The target was a DUF3024 domain-containing protein from Desulfuromonadia.

Target sequence: MRRMSTVMELPELLKKRAEKLLFTFCQQAADDEFRPRHIRYRIEGLHINLYEVRRSAQNPEQHKQLPMAKLRYSPELNQWTLHHQNGEHWQLYLNITPTLELSKLFSAIQQDPLGFFWQE

Starting nanobody, numbered sequentially along the chain: QVQLQESGGGLVQSGGSLRLSCAASRNILSFRRMGWYRQAPGNQRELVASITNRGSTDYVDSVKGRFTISRDIAENTVYLQMNSLNPEDTAVYYCKGREYPDLKMYNYWGKGTQVTVSS

Co-folded model of the target and the binder:
Amino acid sequence: MRRMSTVMELPELLKKRAEKLLFTFCQQAADDEFRPRHIRYRIEGLHINLYEVRRSAQNPEQHKQLPMAKLRYSPELNQWTLHHQNGEHWQLYLNITPTLELSKLFSAIQQDPLGFFWQE
Amino acid sequence: QVQLQESGGGLVQSGGSLRLSCAASRNILSFRRMGWYRQAPGNQRELVASITNRGSTDYVDSVKGRFTISRDIAENTVYLQMNSLNPEDTAVYYCKGREYPDLKMYNYWGKGTQVTVSS
Repeated sequence: MRRMSTVMELPELLKKRAEKLLFTFCQQAADDEFRPRHIRYRIEGLHINLYEVRRSAQNPEQHKQLPMAKLRYSPELNQWTLHHQNGEHWQLYLNITPTLELSKLFSAIQQDPLGFFWQE
Repeated sequence: QVQLQESGGGLVQSGGSLRLSCAASRNILSFRRMGWYRQAPGNQRELVASITNRGSTDYVDSVKGRFTISRDIAENTVYLQMNSLNPEDTAVYYCKGREYPDLKMYNYWGKGTQVTVSS
């Protein structure tokens, strides 16, 4: 008899939709007319992590990774939450309601009206 | 419907100054970036200056130190202060706003205001 103990992963349809939006988001950041930004992502379990990759000002041959945003999927609530870095912790972004509509969360990150996601 | 209205253009002597205004029909912080572009006859429209919703500014090299982009959030207006003008600055100046609702890029343009710099 199989009693499954599995690592929770995004359902394939949700992952495919997320990857399409991630591609658009990263491409828009790279195409900025004044300040192109190099954004990468990693999908780990039910989380999407966004990072900015920058050249170090002190050592231009080195790159640093700047945490940008974390998106969490809740299978129980069938919704995503958006989180910003606050010190060493990830904090729920309260300027938007949790939603299944990932494009709204990526738009909130892109526009960043409170200045939480894009580092200077 | 977003509307951007430029004003403040005109004729000015070389070395003079002008201040352009761009009044928006809605909260300017709703745009990720607003900016000024210019187009001289026979040329492509080119970037001049931009300001993000967080207030970060950028300028093309040819105007650095002479032009300043700024804003008045309460008046929903973006400005371009143009000092030390020379005839090469003669162009139609356009205000632009950019936003990403639902991660789709939208660009909004004003109708432009003429700046003419005489020798």

All structures and binding outcomes described here were computed, and none was measured in an experiment.

The first step, T57→Q + D58→Y in the binder's CDR2, was predicted to be damaging. T57 had only grazed the target's R35, but D58 had formed a salt bridge with that arginine and packed against both it and F34. The variant could not be placed on the target with confidence. Tyrosine is bulky and uncharged, so loss of the ion pair was a likely cause, though the two changes were not separated.

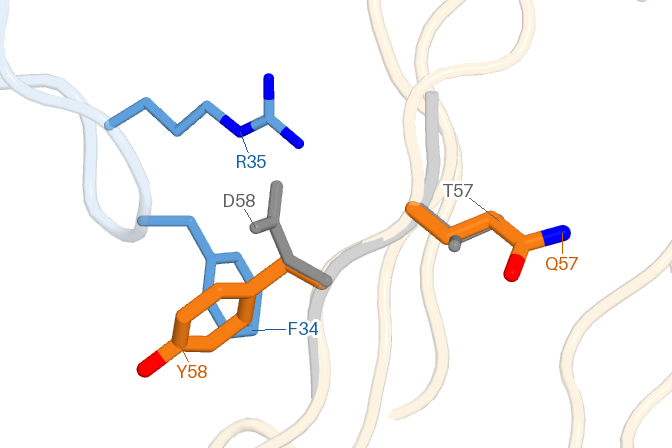
D58→Y + T57→Q laid onto the parent's pose near the target's F34 and R35, with old side chains gray, new ones orange and target residues blue. Only one of the repeated predictions is pictured each time, with dashes for its possible hydrogen bonds; the text follows the consensus of the predictions, so the two can differ.

D58→V, made alone on the unchanged parent sequence, was also predicted to be damaging, and again no reliable binding mode emerged. Valine could in principle pack against the target's F34, but it offers nothing to the charge of R35. This suggested that nonpolar contact was a poor substitute for the carboxylate.

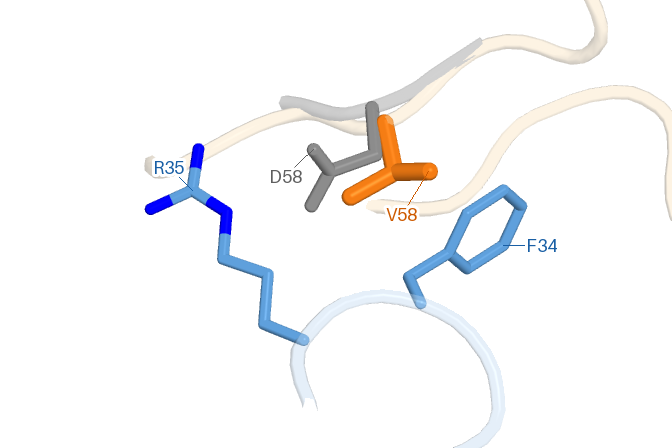
D58→V laid onto the parent's pose beside the target's F34 and R35.

For T57→H + D102→G, the prediction was a damaging effect. Neither original residue had made much contact: T57 brushed the target's R35, and D102, in CDR3, lay lightly against its S103, K104 and S107. Even so, the variant's placement was uncertain. Glycine may have loosened CDR3 while removing a negative charge near a target lysine, but the histidine could also have been responsible.

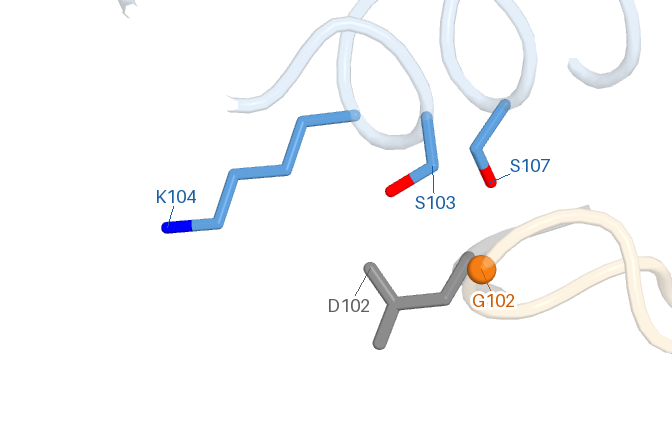
D102→G near the target's S103, K104 and S107.

S50→N in CDR2 was predicted to be damaging as well. The small serine had sat against the ring of the target's F34, and with asparagine there was no well-defined complex. A larger polar group probably crowded the space that the ring occupied.

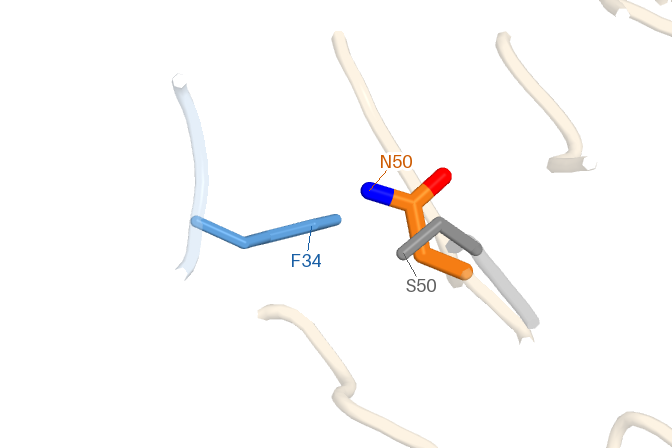
S50→N next to the target's F34.

In CDR3, Y100→L came out as damaging in the prediction. The tyrosine had packed against the target's Q28 and Q110 while its backbone hydrogen-bonded to S107 and Q111. Leucine left the binding mode unresolved, perhaps because a branched side chain could not replace a broad, polar-tipped ring among these glutamines.

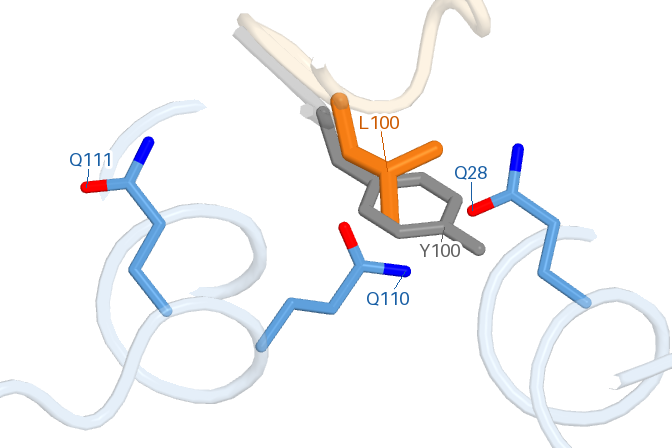
Y100→L among the target's Q28, Q110 and Q111.

The next step, R98→Q + M105→L in CDR3, was predicted to be advantageous and gave a new parent sequence. R98 had formed a salt bridge with the target's E33, whereas glutamine made no persistent contact. Leucine at 105 only skimmed the target's Q28, as methionine had. Elsewhere, the binder's L103 gained a backbone hydrogen bond to S107, and its R54 lost one to the backbone of W118. The loop may have settled more favorably, but neither change could take the credit alone. The R98 salt bridge was evidently dispensable in this combination.

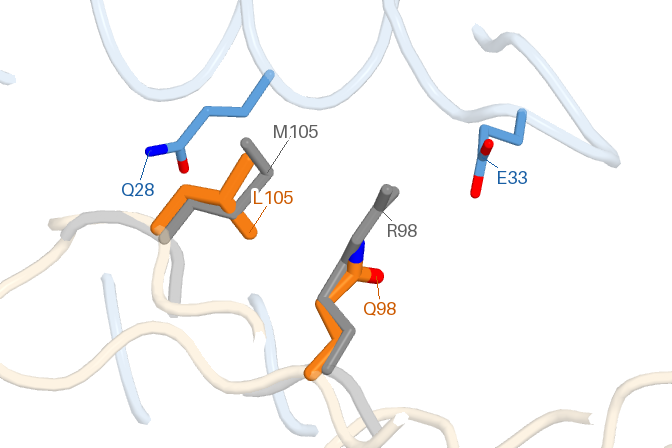
R98→Q + M105→L with the target's Q28 and E33.

R54→G in CDR2 was predicted to be advantageous too, and was carried forward. By then the arginine was merely resting against the target's G115, and glycine made no lasting contact. No new interaction explained the gain. Shedding a long, charged side chain that did little, or allowing the CDR2 turn more freedom, might have helped.

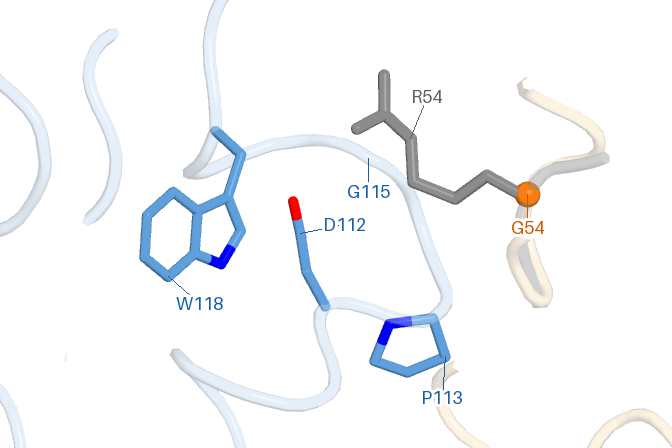
R54→G near the target's D112, P113, G115 and W118.

Changing the binder with S30→K + K104→L was predicted to be severely damaging. S30, in CDR1, had hydrogen-bonded through its backbone to the target's Q111, and K104, in CDR3, had just reached Q28. The variant found no convincing position on the target. A backbone bond can survive a change of side chain, so these contacts did not readily account for the result. The parent sequence stayed as it was.

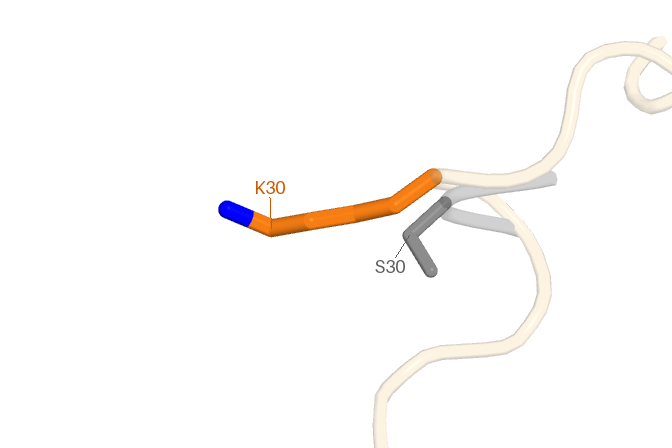
S30→K, with no target residue close enough to be drawn.

Y100→I + L105→E was likewise predicted to be very damaging. Isoleucine kept the backbone bond to the target's S107 but lost the one to Q111, along with the packing on Q28 and Q110. Glutamate gave up the faint contact of L105 with Q28. The binder's N53 also lost its bond to the Q111 backbone, while its R32 picked up interactions with the target's D32 and Q110, which apparently did not compensate. The result echoed the earlier loss of the ring at 100, although the added charge could have contributed.

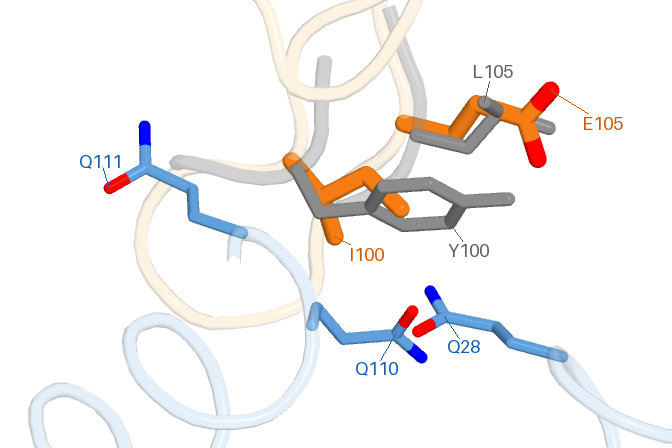
Y100→I + L105→E with the target's Q28, Q110 and Q111.

A strongly damaging effect was predicted for R33→W in CDR1. The arginine had made a salt bridge with the target's D32, and with tryptophan the complex could not be modelled reliably. A rigid, neutral indole presumably could not reproduce the reach and charge pairing of arginine at this acidic loop.

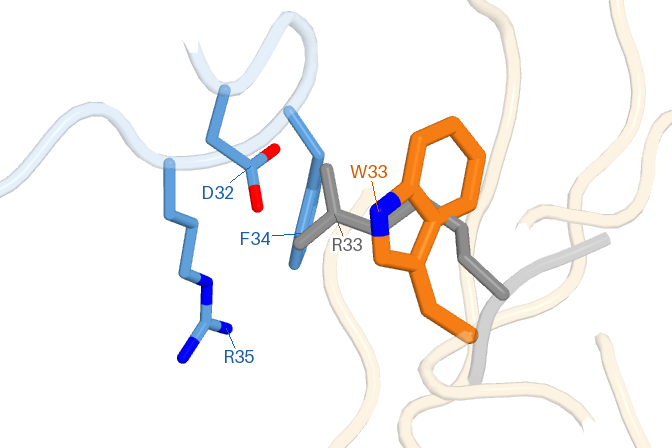
R33→W near the target's D32, F34 and R35.

Together, S50→H + D58→N were predicted to be highly damaging. Both original residues had packed on the target's F34, and D58 had also paired with R35. No dependable placement remained. Histidine added bulk beside the ring, and asparagine kept the shape of aspartate without its charge. Either could have done harm, given the earlier single changes at these positions.

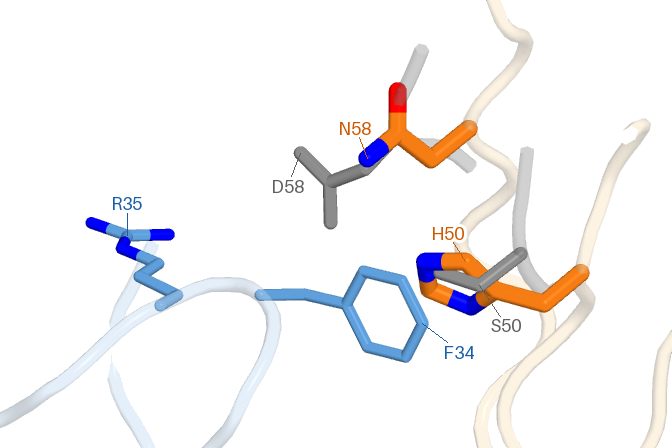
D58→N + S50→H beside the target's F34 and R35.

N107→D in the binder's CDR3 was predicted to be damaging. Neither residue touched the target consistently, and the only difference in contacts was a new hydrogen bond from the binder's S56 to the target's E120. The contacts therefore left this outcome unexplained.

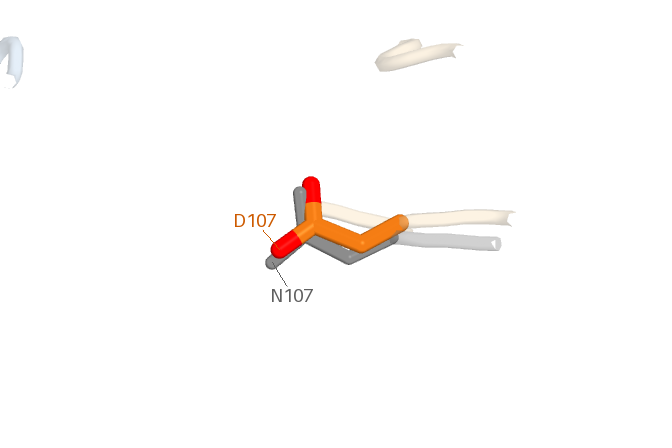
N107→D, with no target residue near enough to be shown.

With Y100→F, the predicted effect was again damaging. Phenylalanine preserved the packing on the target's Q28 and Q110 and both backbone hydrogen bonds. Farther away, the binder's R33 and Y37 gained contact with F34 while D58 lost it, and S56 bonded to E120. The ring seemed sufficient to hold the local arrangement. The hydroxyl may have suited the polar surroundings, although no specific bond explained its value.

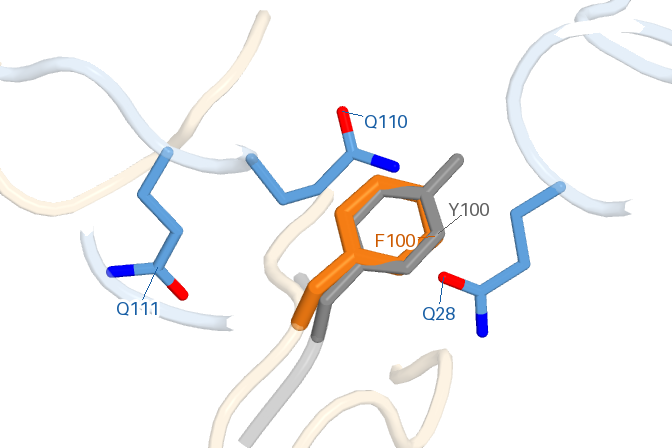
Y100→F among the target's Q28, Q110 and Q111.

P101→V in CDR3 was predicted to be strongly advantageous and entered the parent sequence. Valine, like proline, made only glancing contact with the target's S107, so the differences lay elsewhere. The binder's L103 gained packing on the target's S103, S56 bonded to E120, and Y100 lost its backbone bond to S107. Releasing the proline's backbone constraint plausibly let the loop seat L103 better. The S56 bond had also appeared in two damaging variants, so it was unlikely to be the whole explanation.

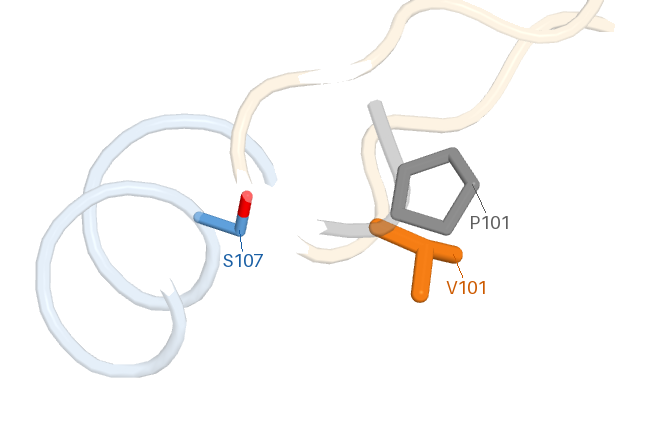
P101→V beside the target's S107.

The prediction for R33→Y + L103→S was severely damaging. R33 had paired with the target's D32. L103 had nestled against the target's L21, F25, S103 and F106, with backbone hydrogen bonds to Q28 and S107. The variant had no well-supported binding mode. Serine is too small and polar to cover that largely hydrophobic patch, but the salt bridge was removed at the same time, so the blame could not be divided.

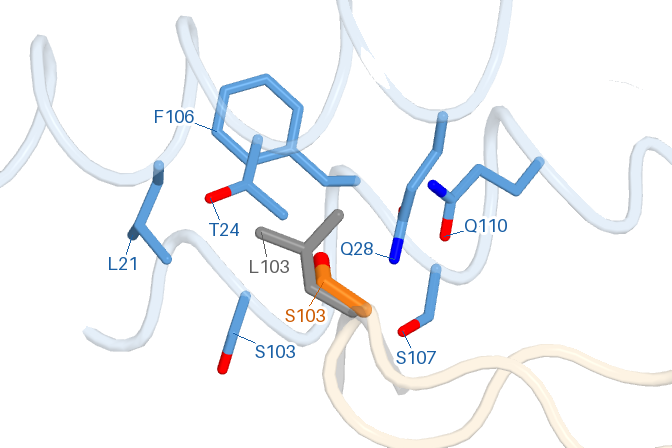
L103→S with the target's L21, T24, Q28, S103, F106, S107 and Q110.

R33→K was predicted to be very damaging. Lysine retained the salt bridge to the target's D32, but the binder's neighboring R32 lost its hydrogen bond to the Q111 backbone. Positive charge alone was apparently insufficient. The longer reach and flat guanidinium group of arginine may have helped hold CDR1 in register.

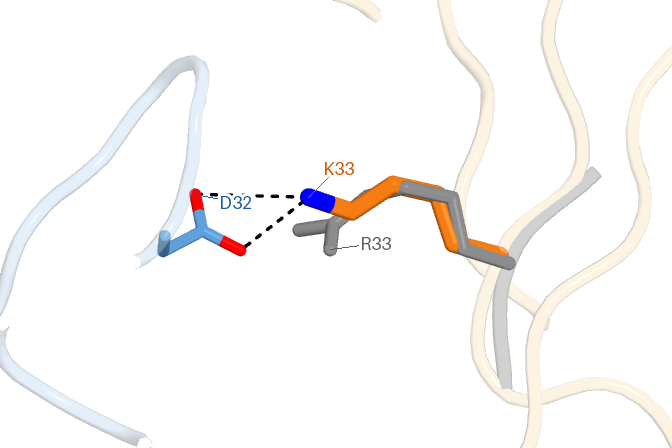
R33→K opposite the target's D32.

The best design carried R54→G + R98→Q + P101→V + M105→L. It had a confidently modelled interface and was predicted to bind far better than the starting nanobody.

Final sequence: QVQLQESGGGLVQSGGSLRLSCAASRNILSFRRMGWYRQAPGNQRELVASITNGGSTDYVDSVKGRFTISRDIAENTVYLQMNSLNPEDTAVYYCKGQEYVDLKLYNYWGKGTQVTVSS

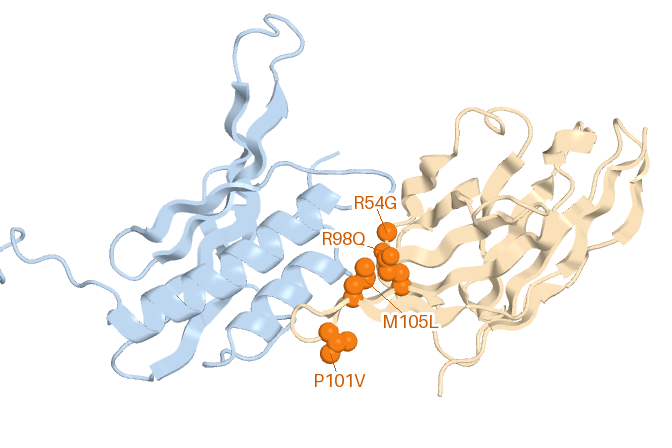
The whole final complex, with the target pale blue, the binder pale orange and the side chains that differ from the start as orange spheres.

Across the run, the predictions favored a binder that gripped both the target's D32–R35 loop and the neighboring helices. At the loop, they favored arginine at binder position 33 against the target's D32, aspartate at 58 against R35, and a small serine at 50 beside F34. The framework residues Y37 and L47 completed that site around E33 and F34, though neither was varied.

On the helices, the preferred arrangement had tyrosine at 100 against the target's Q28 and Q110, and hydrophobic L103 against L21, F25 and F106, although L103 was never changed alone. In the final model, the binder's D102 paired with the target's K104, and S30, R32, N53 and Y100 all hydrogen-bonded to Q111.

The predictions argued against neutral residues at 58, added bulk at 50, aspartate at 107, and even conservative replacements of R33 or Y100. The gains came instead at positions with light or dispensable contacts, with glycine at 54, valine in place of proline at 101, and glutamine at 98 together with leucine at 105.